# Side-chain replacements in a nanobody against a DUF2017 family protein

The target was a DUF2017 family protein from an Acidimicrobiia bacterium.

Target sequence: MRRPFKSHREGISVRLSEIERQFLAGLPELLEAVDRAPDDPAHARLHVEAYPDDPEAQRDMTEYSGSQLAEARDADRQRFLASLDRPVLDREEAQAWLTVLGDARLALAARLGITEPGWETANEEDPERITLGFLSFLQDQLVDVLMDQL

Starting nanobody, numbered sequentially: EVQLQASGGGFVQPGGSLRLSCAASGYSSLFYAIGWFRQAPGKEREFVSAISLSSSGTTYYADSVKGRFTISRDNSKNTVYLQMNSLRAEDTATYYCAPLFPGFDLYSARGYRYWGQGTQVTVSS

Predicted starting complex, target first:
């Protein structure tokens, strides 16, 4: 099968189809919608509380560092979007890709209720399982290339 | 490149029927659903119906067309159909079909891509 990422002297080369790029281009908007929707099953998976048993401490943490966390998420998503059409990713871009791919995988799995072992081997013709498999494949391949460069 | 072509429009009297077709040169395994939208002059494109490409084949309808329109899929021909019965003057519009990527709301045009040319449906006496 096609290798989406390869080691390159100047970083990591990327080889994706136009359809794959258009799908990935929508992920930041999907994640932003999750951030704004506390009732979305994906929201809790992406917004793990530091003090789940202490509401006052959790509220203080959210107020104190909430804008910094939001800025970091936005920066990763913007770097991901800006690099989607680049033939070669630098290390910061590759890290942004890992973050966005990982978050998207968790969000979609949570929305689809996939929590049981063996979900990756279920009916591969279902689009939701194909999509999660694709995100997992990209994430695994990108990790493998980054580890080889260490 | 993926192209979806809507066809089957025409002129009908109120109460009449039409069957629209949405054919693709090829489906991507990343498409989650195929949706029908319509747009009347001076109005925004509005959701009509959608069918999931999952094995469940779940169908969705706008309230204004429930009970009158039926969406279906022929997997062997990569074609989605919209059977429109009991047509009314307010159903007059250009009808479009498009694929939806996963993670987007089926009822919103926002996640749909590869909008093709539409097919005109005119309901008039």
């Amino acid at each position: 099968m096609r290798r989406p990422f390869k080691s390159h002297r100047e970083g990591i080369s990327v080889r994706l189809s136009e359809i794959e790029r258009q799908f990935l281009a929508g992920l930041p908007e999907l994640l932003e919608a999750v951030d704004r929707a506390p009732d979305d099953p994906a929201h809790a998976r992406l917004h793990v509380e530091a003090y789940p048993d202490d509401p006052e401490a959790q509220r203080d943490m959210t107020e104190y560092s909430g804008s910094q966390l939001a800025e970091a998420r936005d920066a990763d998503r913007q770097r991901f979007l800006a690099s989607l059409d680049r033939p070669v990713l630098d290390r910061e871009e590759a890290q942004a890709w890992l973050t966005v791919l990982g978050d998207a995988r968790l969000a979609l799995a949570a929305r689809l209720g996939i929590t049981e072992p063996g979900w990756e081997t279920a009916n591969e013709e279902d689009p939701e399982r194909i999509t999660l498999g694709f995100l997992s494949f990209l994430q695994d391949q990108l990790v493998d290339v980054l580890m080889d460069q260490l | 490149e993926v192209q979806l072509q809507a066809s089957g429009g025409g002129f009908v009297q109120p109460g009449g029927s039409l069957r629209l077709s949405c054919a693709a040169s090829g489906y991507s395994s990343l498409f989650y659903a195929i949706g029908w939208f319509r747009q009347a002059p001076g109005k925004e494109r509005e959701f009509v119906s959608a069918i999931s490409l999952s094995s469940s084949g779940t169908t969705y309808y706008a309230d204004s067309v429930k009970g009158r329109f039926t969406i279906s899929r022929d997997n062997s021909k990569n074609t989605v159909y919209l059977q429109m019965n009991s047509l009314r003057a307010e159903d007059t519009a250009t009808y479009y079909c498009a694929p939806l990527f996963p993670g987007f709301d089926l009822y919103s045009a926002r996640g749909y891509r590869y909008w093709g040319q539409g097919t005109q449906v005119t309901v008039s006496s």

All structures and effects on binding here were computational predictions, and none was measured.

## L to H at position 30, F to S at position 104

The binder's L30, in CDR1, lay against target E20, F23 and F134, and its F104, in CDR3, against target G26 and E29. Predicted binding of the double mutant was worse than that of the starting design, which remained the parent. The mutant could not be placed reliably, perhaps because two hydrophobic contacts had turned polar at once.

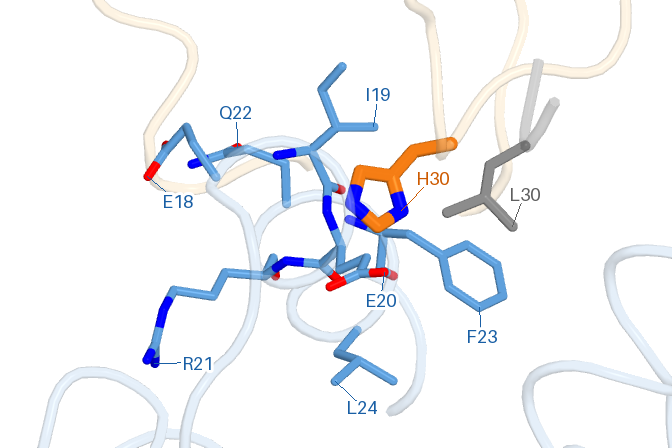
L to H at position 30, laid onto the parent's pose near target E20 and F23, with the old side chain gray, the new one orange and target residues blue. Throughout, dashed lines are the polar contacts of just the one model drawn; the text counts only contacts that most of the models share.

## R to H at position 113

The binder's R113, in CDR3, only grazed target Q22. The computed verdict was a gain, and this mutant became the parent. H113 made no lasting contact, while binder P102 left target F23 for P127 and E128, and binder S54 reached target D126. Any benefit was probably indirect.

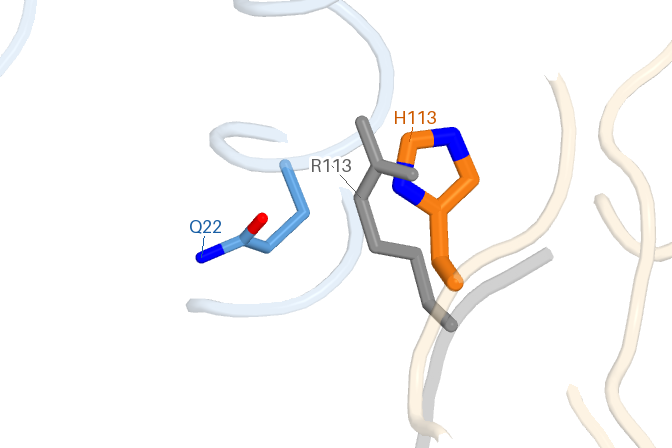
R to H at position 113, with target Q22.

## S to K at position 28, L to F at position 30

In CDR1, S28 touched target I19, and L30 now touched target E20 and T131. This mutant was predicted to be a far weaker binder than the parent and was dropped. Its placement was uncertain. Larger side chains may have crowded the loop, but neither could be blamed individually.

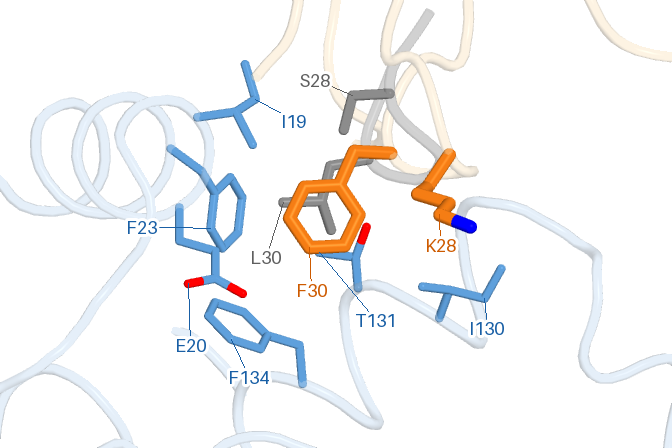
S to K at position 28 and L to F at position 30, near target I19, E20, F23 and T131.

## F to L at position 101, P to A at position 102

The binder's F101 covered target I19, Q22 and F23, while its P102 met target P127, E128 and T131. The mutant's expected affinity trailed the parent's by a wide margin, and no dependable pose emerged. Leucine may have been a poor substitute for a flat ring across that helix face, although the proline changed too.

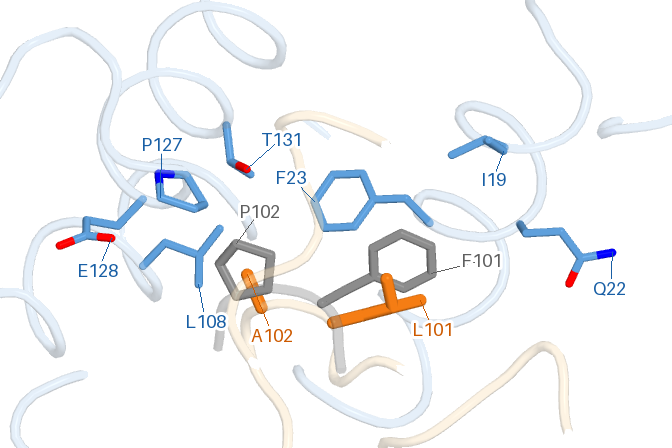
F to L at position 101 and P to A at position 102, laid onto the parent's pose near target I19, F23, P127 and E128.

## S to W at position 29

The binder's S29 rested against target I130. With tryptophan there, modelled binding was far worse, so the parent stayed. The model found no convincing arrangement, suggesting that this version of CDR1 did not readily accommodate an indole.

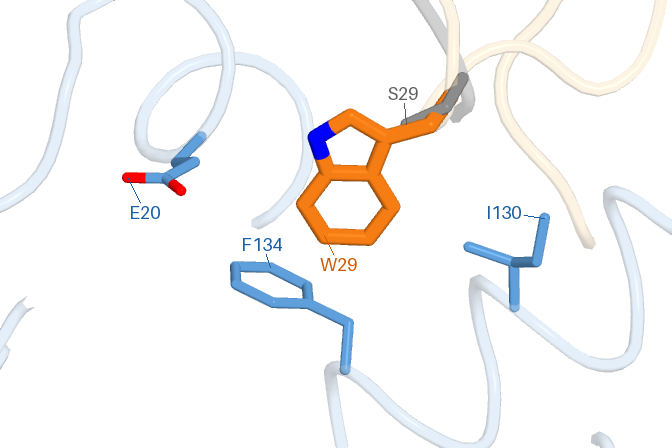
S to W at position 29, near target I130 and F134.

## F to L at position 101, R to L at position 110

Binder F101 lay across target I19, Q22 and F23, and binder R110 formed a salt bridge with target E29. The prediction was a large loss, with no trustworthy pose, and the parent was kept. Giving up the ring, the charge pair or both could have been responsible.

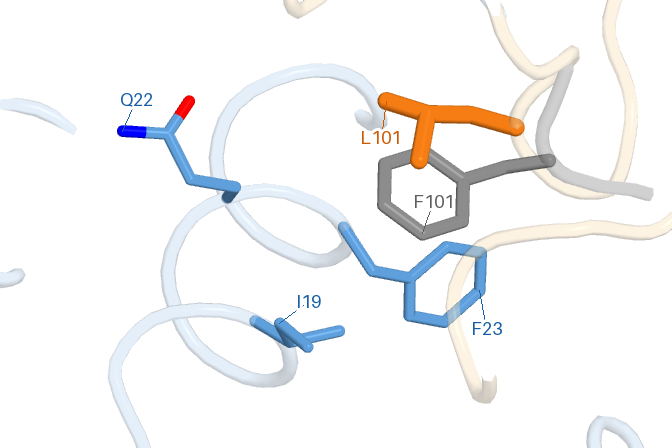
F to L at position 101, laid onto the parent's pose beside target I19, Q22 and F23.

## P to A at position 102, G to F at position 103

Binder P102 touched target P127, E128 and T131, and the backbone of binder G103 hydrogen-bonded to target R111. The mutant was predicted to bind more strongly than the parent and replaced it.

A102 kept P127 and E128, while F103 reached target L108, L112, E128 and T131. The pose shifted, bringing binder F104 onto target L27 and costing CDR2 its contacts with target D126. Burying a ring where glycine had offered no side chain was a plausible source of the gain, though the alanine may have contributed. Alanine at 102 was evidently acceptable here, which cast more suspicion on the earlier leucine at 101.

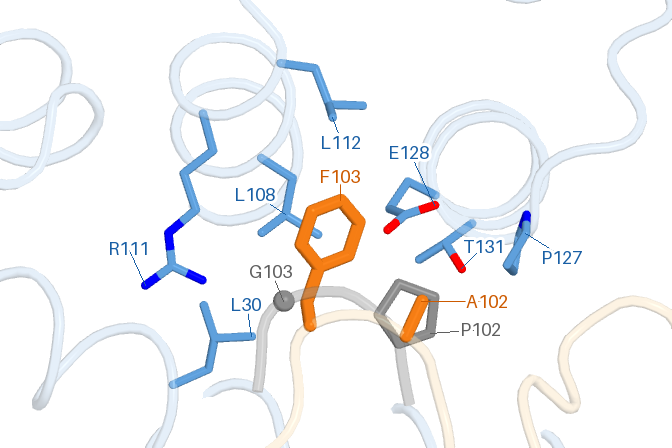
P to A at position 102 and G to F at position 103, with target L108, L112, P127, E128 and T131.

## R to H at position 110

The binder's R110 both lay against target E29 and paired with its charge. The mutant's computed affinity fell below the parent's, so arginine stayed. H110 offered E29 only a hydrogen bond. Shorter and mostly uncharged, histidine was probably a poorer partner for the carboxylate.

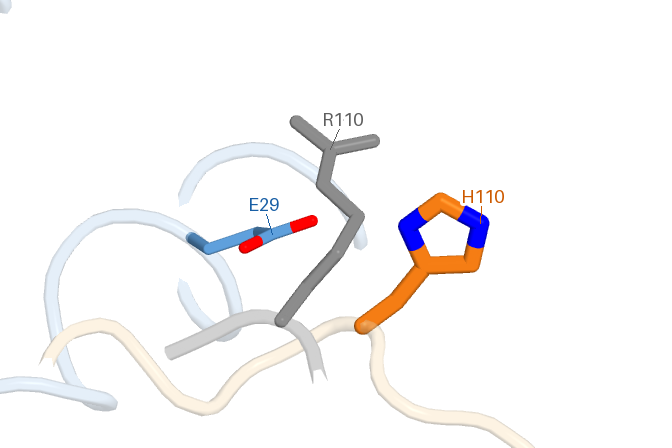
R to H at position 110, with target E29.

## F to D at position 101, F to A at position 103

Binder F101 contacted target I19, Q22 and F23, and binder F103 contacted target L108, L112, E128 and T131. Predicted binding was far worse than that of the parent, which was retained. No pose was credible. Removing both rings and setting a carboxylate against a largely nonpolar patch probably undermined the hydrophobic interface.

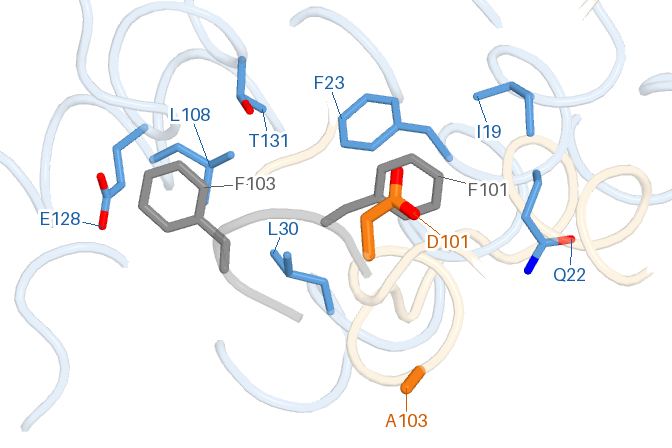
F to D at position 101 and F to A at position 103, laid onto the parent's pose near target I19, F23, L108 and T131.

## F to Y at positions 101 and 103

The same two binder rings, one by target I19 and F23 and the other by target L108 and L112, each received a hydroxyl. The computed verdict was a heavy loss, and the parent stood. The complex could not be modelled with confidence. At least one site apparently lacked room, or a suitable partner, for the polar group.

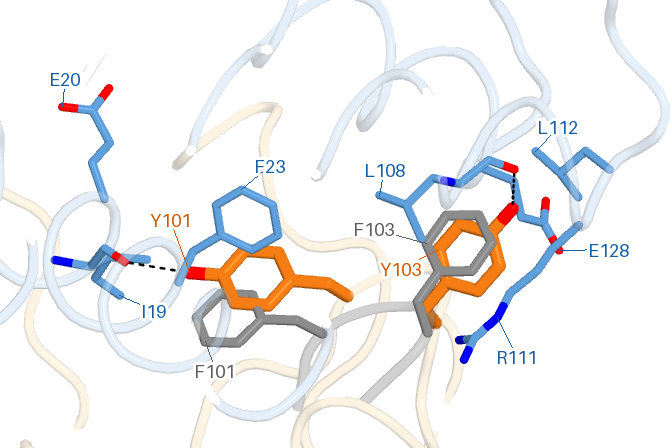
F to Y at positions 101 and 103, near target I19, F23, L108 and L112.

## F to Y at position 104, H to R at position 113

Binder F104 by now lay against target F23, G26, L27 and L30. Binder H113 touched target A25 and made a backbone hydrogen bond with target Q22. This mutant was predicted to be a far stronger binder and became the parent.

Y104 hydrogen-bonded to the backbone of target F23 and L27 while staying against target F23, G26 and L30. The restored R113 hydrogen-bonded to target Q22. The pose moved again, leaving binder F103 among target L30, A104, A107, L108 and R111, and binder Y32 against target E128. The hydroxyl probably helped fix CDR3 against the helix, but its share could not be separated from the arginine's.

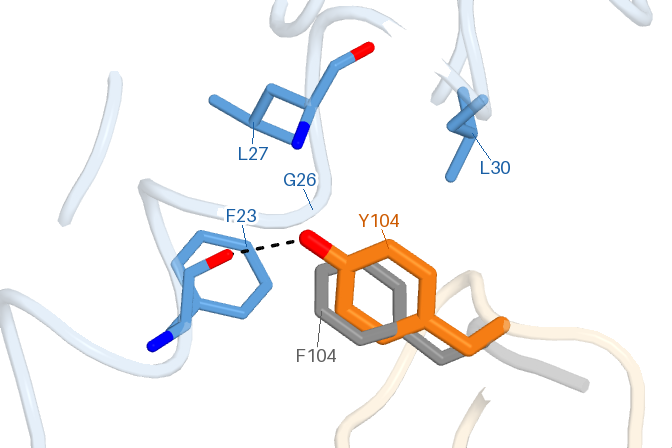
F to Y at position 104, with target F23, G26, L27 and L30.

## F to G at position 101, R to F at position 110

Binder F101 still covered target I19, Q22 and F23, and binder R110 still paired with target E29. Expected affinity trailed far behind the parent's, and the mutant was set aside. It had no reliable pose, plausibly because glycine left the patch uncovered and phenylalanine could not form a salt bridge.

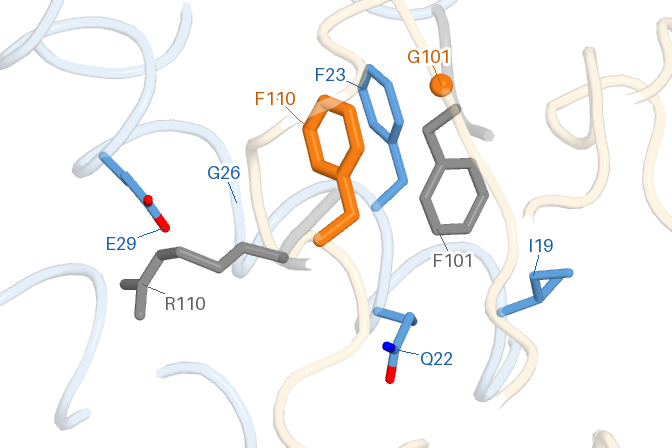
F to G at position 101 and R to F at position 110, near target I19, Q22, F23 and E29.

## S to W at position 29, F to Y at position 31

Binder S29 touched target I130, and binder F31 just brushed target P127. Modelled binding was about on par with that of the parent, which stayed. W29 kept I130 and Y31 reached target I19, but in the shifted pose binder S28, L30 and Y32 lost target I19, T131 and E128, respectively. Gains and losses may have cancelled. Tolerance of tryptophan at 29 thus seemed to depend on the surrounding sequence and pose.

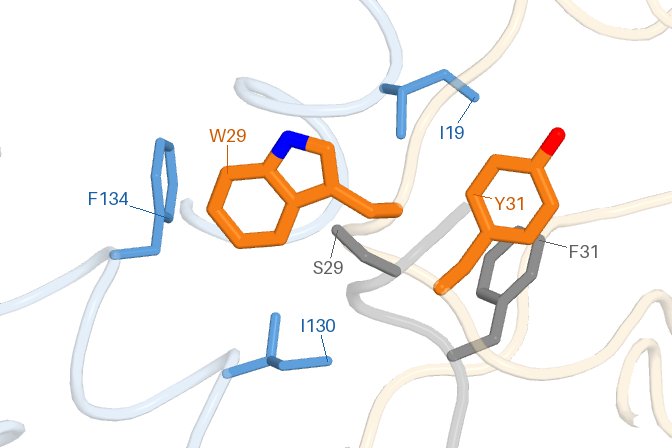
S to W at position 29 and F to Y at position 31, with target I19, I130 and F134.

## F to Y at position 103, R to K at position 113

Binder F103 sat among target L30, A104, A107, L108 and R111, with a backbone hydrogen bond to the last, and binder R113 bonded to target Q22. The prediction was a large loss, leaving the parent in place.

Y103 moved to target F23, G26, L27 and L30, bonding to the F23 backbone, while binder Y104 lost its bonds to target F23 and L27. K113 scarcely reached target Q22. The new tyrosine appeared to have abandoned a nonpolar pocket and displaced its neighbor, though the lysine may also have cost something.

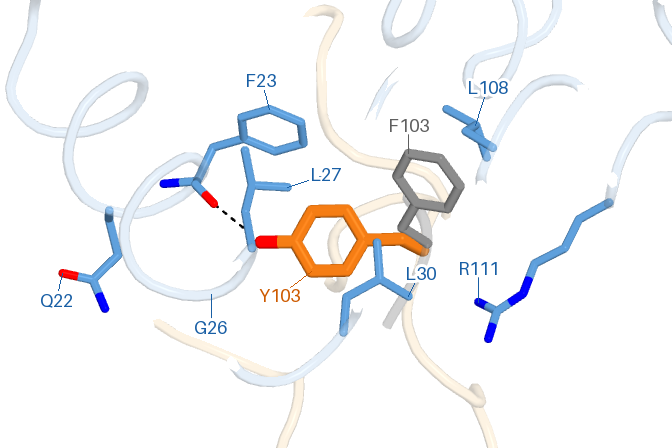
F to Y at position 103, with target F23, G26, L27, L30 and L108.

## F to M at position 31, Y to L at position 32

Binder F31 made only glancing contact with target P127, and binder Y32 leaned on target E128. The mutant was predicted to bind far more weakly than the parent and was discarded. No convincing pose was found. Such modest contacts did not explain the drop, but the rings may have supported the shape of CDR1.

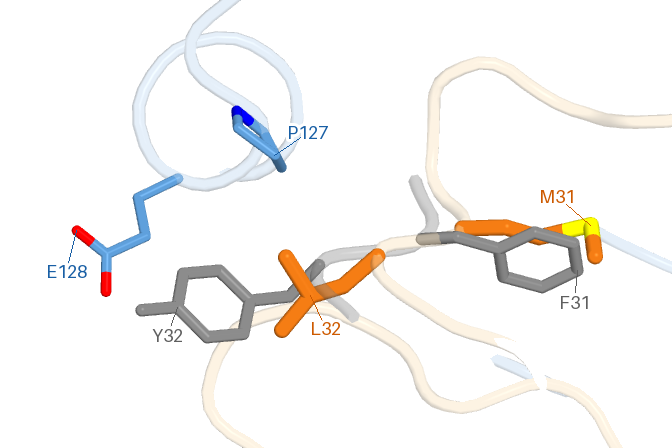
F to M at position 31 and Y to L at position 32, near target P127 and E128.

## The resulting design and the target's preferences

The best design was the mutant that introduced Y104 and restored R113, and it was predicted to bind far better than the start. Its net replacements were P to A at position 102, G to F at position 103 and F to Y at position 104.

Final sequence: EVQLQASGGGFVQPGGSLRLSCAASGYSSLFYAIGWFRQAPGKEREFVSAISLSSSGTTYYADSVKGRFTISRDNSKNTVYLQMNSLRAEDTATYYCAPLFAFYDLYSARGYRYWGQGTQVTVSS

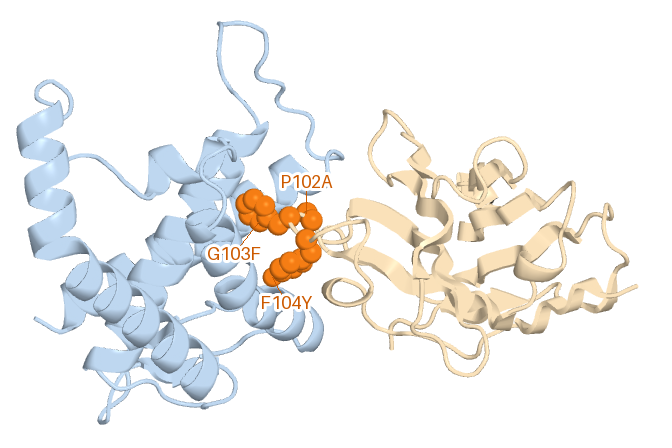
The final complex, with the target pale blue, the binder pale orange and side chains that differ from the start as orange spheres.

The predictions favored an aromatic CDR3 spread across the target's helices: phenylalanine at 101 over target I19, Q22 and F23, phenylalanine at 103 in the pocket around target A107 and L108, and tyrosine at 104 bonding to the backbone of target F23 and L27. Alanine sufficed at 102. Arginine at 110 suited target E29, whereas the preference at 113 seemed to depend on context.

In CDR1, the predictions favored keeping leucine at 30 against target F23 and F134, and aromatic rings at 31 and 32. They argued against replacing binder F101, putting tyrosine at 103 or removing the charge at 110, while tryptophan at 29 was at best neutral. Most of these lessons came from paired replacements, so the case for any single residue remained an inference.